# Mutating a minibinder against a bacterial DUF6922 domain-containing protein

The target is a DUF6922 domain-containing protein from bacteria.

Target sequence: MTRLISQAVNSSMELPDYVTVLFWDYDVSALVWERHRDLIIQRVLASGTWEAVRWLRGRLGDDALRSWLLQHEGRGLSRRQLRFWQLILDLPAQQVAAWLAQPARQIWEGRVQP

Starting binder sequence: NSEEEREDALMVRFTRRALRIYRKYPKKFSRDKLEKVIYDRLVKADGLGSISNYELARIVDSWTLNLIMGPAQ

Computed backbone of the complex, before any changes:
Amino acid sequence: MTRLISQAVNSSMELPDYVTVLFWDYDVSALVWERHRDLIIQRVLASGTWEAVRWLRGRLGDDALRSWLLQHEGRGLSRRQLRFWQLILDLPAQQVAAWLAQPARQIWEGRVQP
Amino acid sequence: NSEEEREDALMVRFTRRALRIYRKYPKKFSRDKLEKVIYDRLVKADGLGSISNYELARIVDSWTLNLIMGPAQ
């Protein structure tokens, strides 16, 4: 008997369908907010619908989301996503500009196959 | 590239204008609805490049006016 499938399902019940759908590359029954916080935040911000984003903001709070973005330097987000969050969460404009100017991001965005 | 810069500038312009209006009339607007419109139409939208800068600016101004003038009550 899988002793904790019910608890894994209960932990997934804290994760709504519009969030768990973003993790089709993982075993979502093992996905737990308390252990996978950074992963969930990053995937929701990168790929989530507004419903997923609303859920994240309600669970985390905008102050904590702001701090999270600053700590993670906006990695994995598009230019439009970073500008959106800059304006909504009042991120420092110079900080966002620095993230957008990082060499790894510029290589990705400017790379042209010969 | 210049198209991405143009879309970025329009998104920033609209978002700043909408937030300024929300701060002035916070009881008349749903901030969530405003943010949803920006997110869906400008952040996650595919194909903003098929809309001219003029058309996008008019859409942004129309949404802003609708948010200000929408509910009379």

All structures here are computed rather than measured, as is every verdict on whether a mutation strengthens, weakens or maintains binding.

## Trial 1: L48D

The starting design is the first template, the best design so far against which a variant is compared. Its Leu48, in helix 2, rests against target Arg80. With L48D, the design scores level with the template, which is retained.

Asp48 finds no lasting partner, and binder Ala45 loses its backbone hydrogen bond to Arg80. An acid could in principle pair with that arginine, but no salt bridge forms.

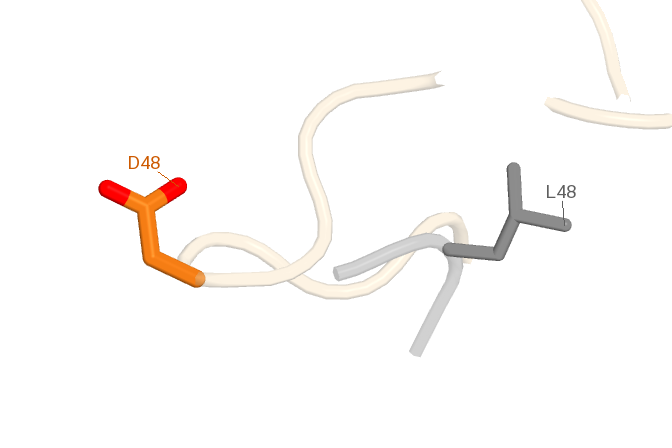
L48D, with the old binder laid onto the new pose, the old side chain gray and the new one orange; target residues, blue in close-ups, are too distant to appear. Dashes in these pictures mark polar contacts in a single prediction; the discussion ignores those that don't recur across predictions.

## Trial 2: T15V

Binder Thr15, in helix 1, lies against target Leu87, and T15V exchanges its hydroxyl for a methyl group. The variant ties with the template and is not kept.

Valine meets the same leucine. The two side chains share a branched shape, which probably matters more here than their polarity.

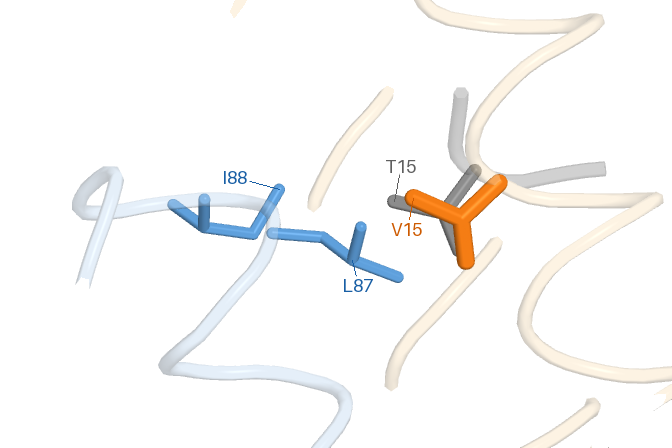
T15V beside target Leu87 and Ile88.

## Trial 3: R31F

In helix 2, binder Arg31 donates a hydrogen bond to the backbone of target Ile88. R31F scores below the template.

Phenylalanine has no side-chain donor and makes no stable contact. Binder Asp8 also stops packing against target Arg83, and binder Ala45 loses its bond to target Arg80. These losses appear to outweigh a new salt bridge from binder Glu4 to target Arg79.

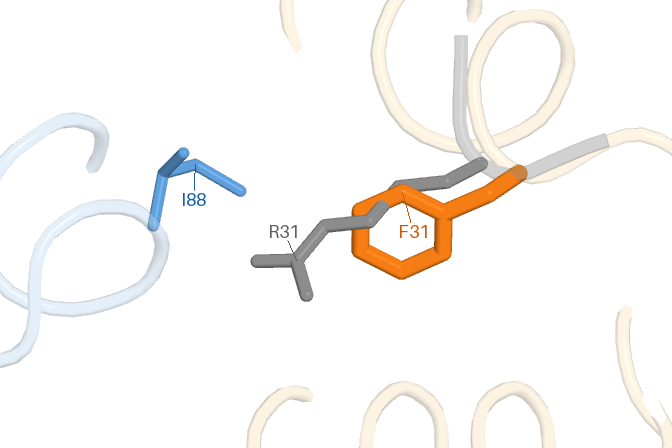
R31F near target Ile88.

## Trial 4: K36M

K36M removes the charge from a helix 2 lysine that leans on target Trp50. The result is on a par with the template, which stays in place.

Methionine covers the same ring, suggesting that a long aliphatic chain suffices for this contact. Binder Tyr39 loses its hold on target Gly48 and Thr49 without evident net cost.

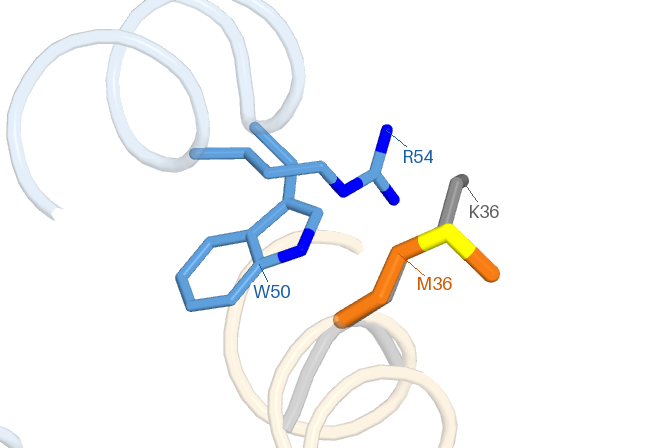
K36M with target Trp50 and Arg54.

## Trial 5: M11W

Binder Met11 extends from helix 1 to target Arg80, Arg83 and Phe84. Enlarged by M11W, the design scores below the template.

Tryptophan reaches the arginines but misses Phe84, and the hydrogen bonds that binder Arg31, Leu42 and Ala45 make to the target disappear. The rigid indole probably fits poorly where flexible methionine can adapt.

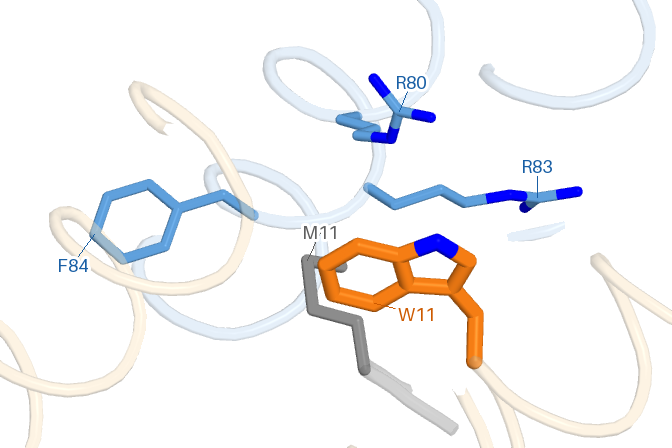
M11W among target Arg80, Arg83 and Phe84.

## Trial 6: T15V and W63D

T15V, at the contact with target Leu87, is paired with W63D, which replaces a helix 3 tryptophan lacking any regular target partner. The pair scores about even with the template and is set aside.

Val15 again meets Leu87, while Asp63 stays out of the interface, consistent with the unchanged standing.

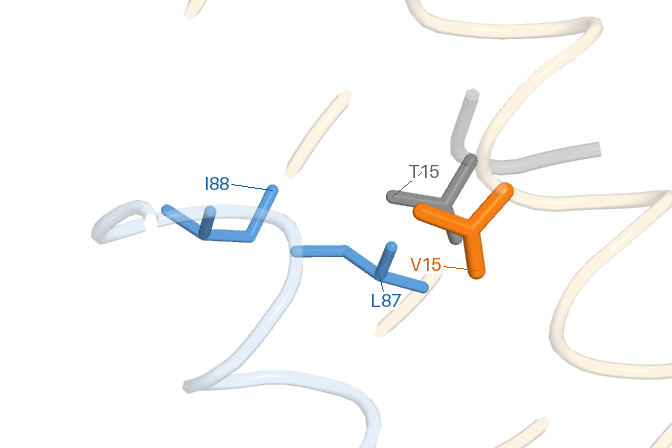
T15V with target Leu87 and Ile88.

## Trial 7: D8W, V12D, R31F and Y39F

Binder Asp8 lies against target Arg79 and forms a salt bridge with Arg83, while binder Val12 touches target Arg83 and Leu87. Binder Arg31 and Tyr39 bond to the target backbone at Ile88 and Gly48 respectively, with the tyrosine ring among target Thr49, Trp50, Val53 and Phe84. The combined mutations score below the template.

Phe39 preserves the ring contacts, but both backbone bonds vanish. Trp8 meets Arg83 without charge pairing, and Asp12 only grazes Leu87. Binder Met11 also parts from Phe84. Lost polar bonds and a charge beside a leucine are plausible causes, though their shares cannot be separated.

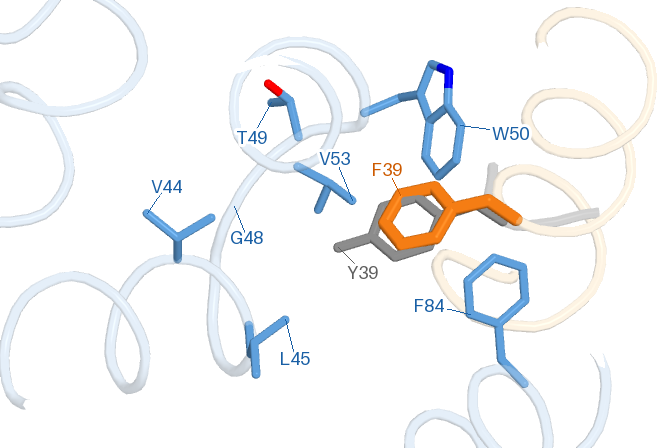
Y39F amid target residues including Gly48, Thr49, Trp50, Val53 and Phe84.

## Trial 8: T15V, G47K, Y54K and W63D

Of these binder positions, only Thr15 has a regular partner, target Leu87. Gly47 belongs to helix 2, and Tyr54 and Trp63 to helix 3. The variant scores above the template and replaces it, carrying all four mutations forward.

Val15 keeps the Leu87 contact, the other new residues make none, and binder Glu4 gains packing and a salt bridge with target Arg79. Since T15V with W63D is neutral, one or both lysines probably contribute, perhaps through the binder's fold or surface charge.

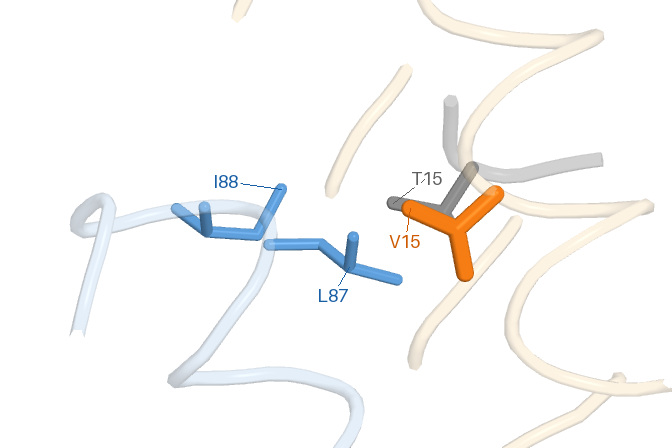
T15V facing target Leu87 and Ile88.

## Trial 9: L19A

In the new template, Leu19 of helix 1 only brushes target Leu87 and Ile88. Shortened by L19A, the binder scores far below the template.

Ala19 falls short of the target, and binder Val12 loses its packing against Leu87. The leucine may therefore support the surrounding hydrophobic patch, or the binder's fold, more than its light contact suggests.

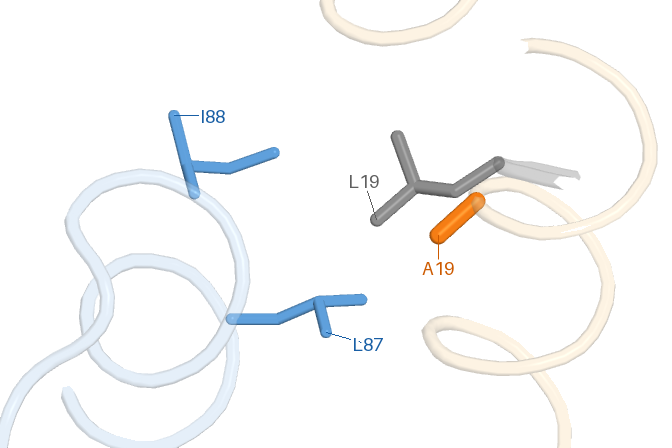
L19A opposite target Leu87 and Ile88.

## Trial 10: D32E, E35I, K47Y and L48Y

In helix 2, binder Asp32 hydrogen-bonds to target Trp50 and pairs with Arg54. Binder Glu35 lies against target Trp50 and Ile88 and pairs with Arg57, whereas binder Lys47 and Leu48 have no lasting partners in this template. Together, the mutations score below the template.

Glu32 switches to Arg57, abandoning Trp50 and Arg54. Ile35 adds packing with target Phe84 but cannot form a salt bridge, and binder Arg31 now sits near the like-charged Arg57. Tyr47 bonds to target Ser47, which Tyr48 skims. The disrupted charge network probably costs more than these additions return.

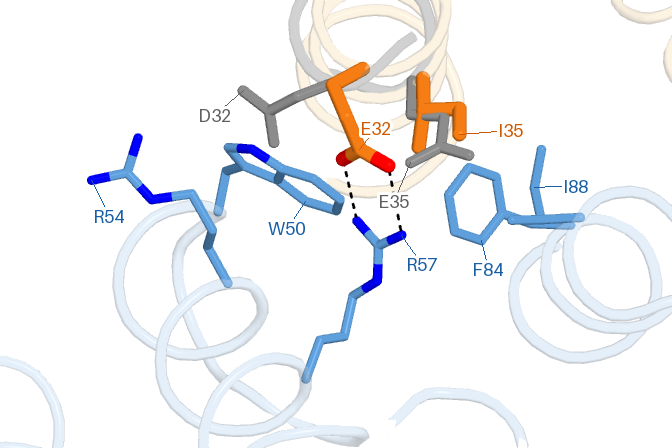
E35I and D32E with target Trp50, Arg54, Arg57, Phe84 and Ile88.

## Trial 11: V12Q, K36W, L42Q and K47R

Binder Val12 meets target Leu87. Along binder helix 2, Lys36 covers target Trp50, Leu42 lightly touches target Arg80, and Lys47 has no fixed partner. This combination scores far below the template.

Gln12, Trp36 and Gln42 keep their predecessors' contacts, and Arg47 just reaches Arg80, so the contacts do not explain the drop. Polar glutamines may be costly at sites previously filled by hydrocarbon.

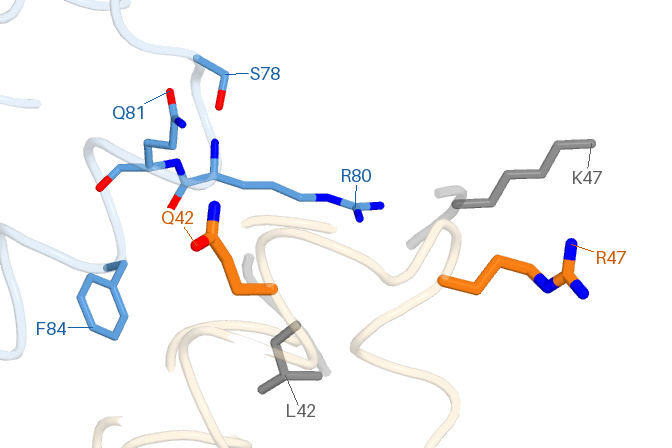
L42Q and K47R near target Ser78, Arg80, Gln81 and Phe84.

## Trial 12: E4L and S50T

Binder Glu4, early in helix 1, lies along target Arg79 and forms a salt bridge with it; binder Ser50 occupies a loop without stable target contact. The double mutant scores below the template.

Leu4 hardly reaches Arg79, and Thr50 remains unengaged. Loss of the charge pair is the likeliest reason, although neither mutation is tested alone.

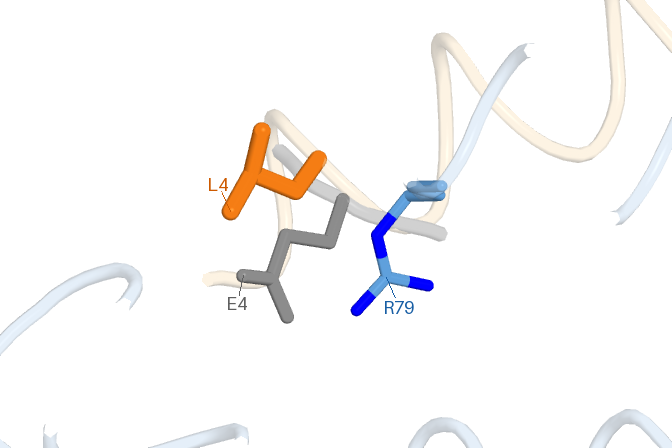
E4L beside target Arg79.

## Trial 13: D32A, E35F, V43T and L48V

Binder Asp32 and Glu35 both touch target Trp50 and pair with target Arg54 and Arg57 respectively. Farther along helix 2, Val43 and Leu48 hold no persistent contacts in the template. With all four mutated, the design scores far below it.

The complex cannot be modelled reliably, so no new contacts can be assigned. Removing both acids from a basic patch is a reasonable but unconfirmed explanation.

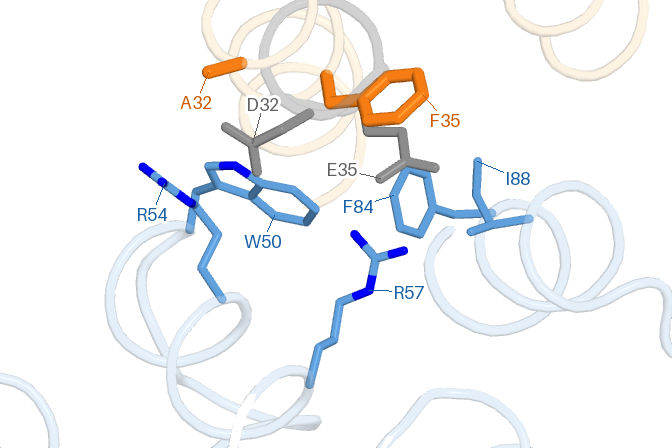
E35F and D32A with target Trp50, Arg54, Arg57, Phe84 and Ile88.

## Trial 14: R31W and V43Q

Both sites lie in binder helix 2, where Arg31 now only grazes target Ile88 and Val43 has no regular partner. The pair of mutations scores below the template.

Trp31 likewise grazes Ile88, and Gln43 makes marginal contact with target Gln81, which leaves the decline unexplained. It does echo R31F, hinting that aromatic residues suit position 31 poorly.

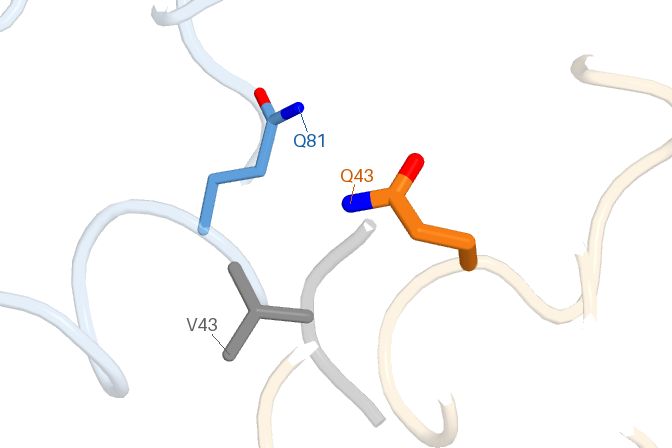
V43Q near target Gln81, with the old binder laid onto the new pose.

## Trial 15: V43A and L48M

V43A shortens one nonpolar side chain of helix 2 and L48M makes another more flexible; neither old residue consistently touches the target. Scoring above the template, this variant becomes the new one.

Ala43 and Met48 also lack stable target contacts, so direct recognition does not account for the gain. Either mutation might help the binder's helices settle together.

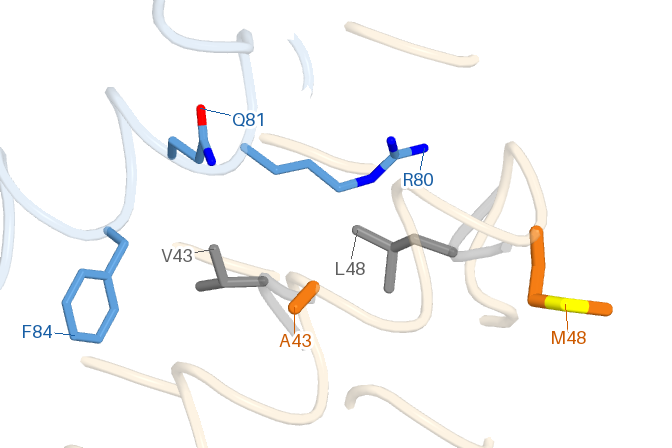
V43A and L48M with target Arg80, Gln81 and Phe84.

## Trial 16: T64I

Binder Thr64 sits in helix 3 with no regular target partner. T64I scores far above the template and is carried forward.

Ile64 also stays off the target, but the contacts of helix 1 shift. Binder Met11, Val12 and Leu19 gain packing against target Arg80, Arg83 and Leu87 respectively. Meanwhile binder Glu7 loses its salt bridge to Arg80, and binder Asp8 its packing with target Arg79. The more hydrophobic isoleucine may firm up the binder's core and so position helix 1 better.

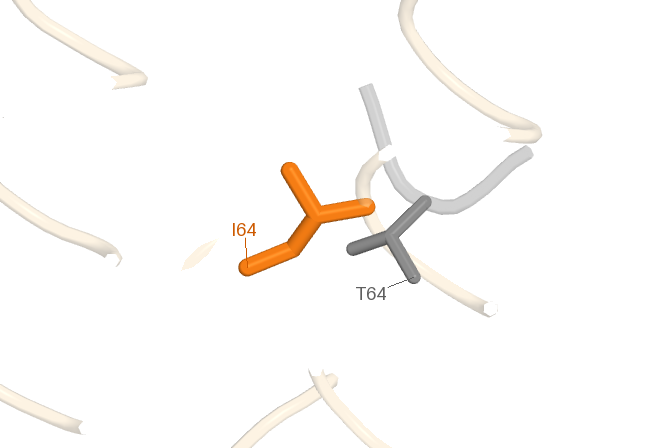
T64I, with no target residue near enough to be drawn.

## Trial 17: D8G, L19F, D32P and L56F

Binder Asp8 now pairs with target Arg79 and Arg83, and binder Leu19 rests on target Leu87 and Ile88. Binder Asp32 holds target Trp50 and Arg54, while Leu56 in binder helix 3 brushes target Arg80. The mutated design scores far below the template.

Gly8 and Pro32 retain only faint contacts without the salt bridges, and neither phenylalanine engages the target. Helix 1 loses packing at Met11, Val12 and Arg16, despite new contacts at Glu4 and Glu7. Glycine and proline can also destabilize helices, so several causes probably combine.

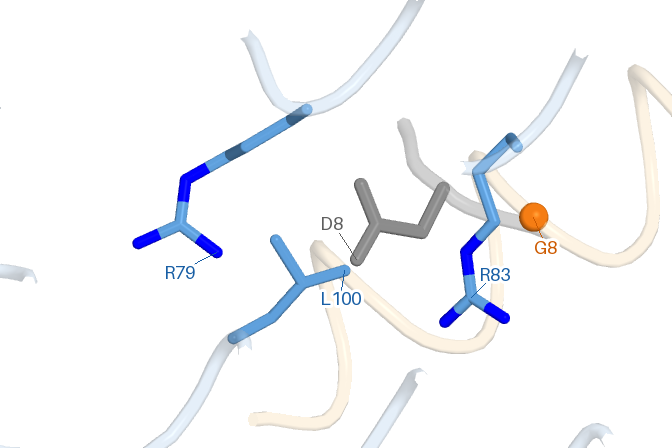
D8G with target Arg79, Arg83 and Leu100.

## Trial 18: D8Q, D32W, E35W and Y39W

Binder Asp8 pairs with target Arg79 and Arg83, and binder Asp32 and Glu35 with target Arg54 and Arg57. Binder Tyr39 bonds to the backbone of target Gly48 and nestles by Trp50 and Phe84. Replacing all four gives a design that scores far below the template.

Gln8 still touches Arg83, and each new tryptophan meets Trp50. Trp39 keeps the Gly48 bond and extends to target Leu45, Gln81 and Trp85. However, the replaced acids' salt bridges are gone, and binder Arg16 and Leu19 leave target Leu87. Target Glu51 gains a partner in binder Lys36 but also a like-charged neighbour in binder Asp40. The added aromatic surface apparently cannot offset these costs.

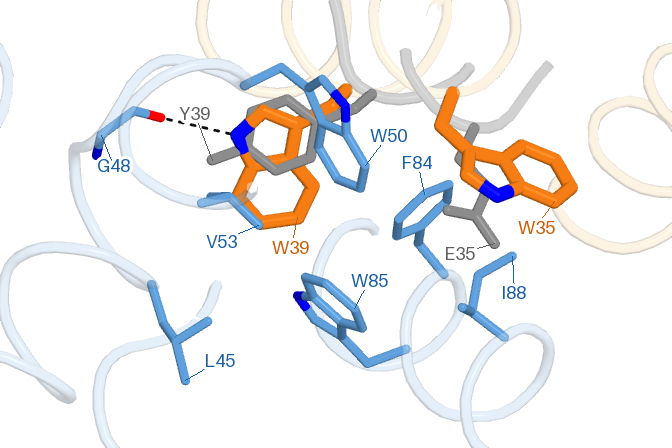
Y39W and E35W among target residues including Leu45, Gly48, Trp50, Phe84, Trp85 and Ile88.

## The final design

The best design is that of trial 16, which carries T15V, V43A, G47K, L48M, Y54K, W63D and T64I. It scores far above the start, and its interface is predicted with confidence.

Final sequence: NSEEEREDALMVRFVRRALRIYRKYPKKFSRDKLEKVIYDRLAKADKMGSISNKELARIVDSDILNLIMGPAQ

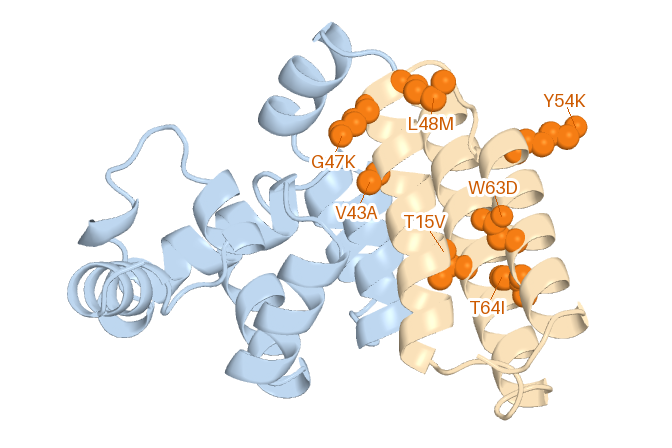
The whole final complex, with the target pale blue, the binder pale orange and side chains that differ from the start as orange spheres.

## What the target wants from a binder

The predictions favor acids facing the target's arginines: binder Glu4 and Asp8 by Arg79 and Arg83, Asp32 by Arg54, and Glu35 by Arg57. Every variant replacing any of these scores lower, though always alongside other mutations. In the final model, binder Asp46 also pairs with target Arg80.

Between these charges, the target's Trp50, Phe84, Leu87 and Ile88 favor well-fitted nonpolar partners. The binder supplies flexible Met11, compact Val12, valine or threonine at 15, Leu19, Ile38 and Leu42. Lysine or methionine serves at 36, and Tyr39 combines ring packing with a bond to the target backbone.

The predictions disfavor tryptophan at 11, alanine at 19 and phenylalanine at 31, as well as combinations that put polar groups at 12 and 42 or glycine and proline in the contact helices. Positions away from the target also deserve attention, since the largest predicted gain in binding comes from isoleucine at 64, which makes no stable contact with it.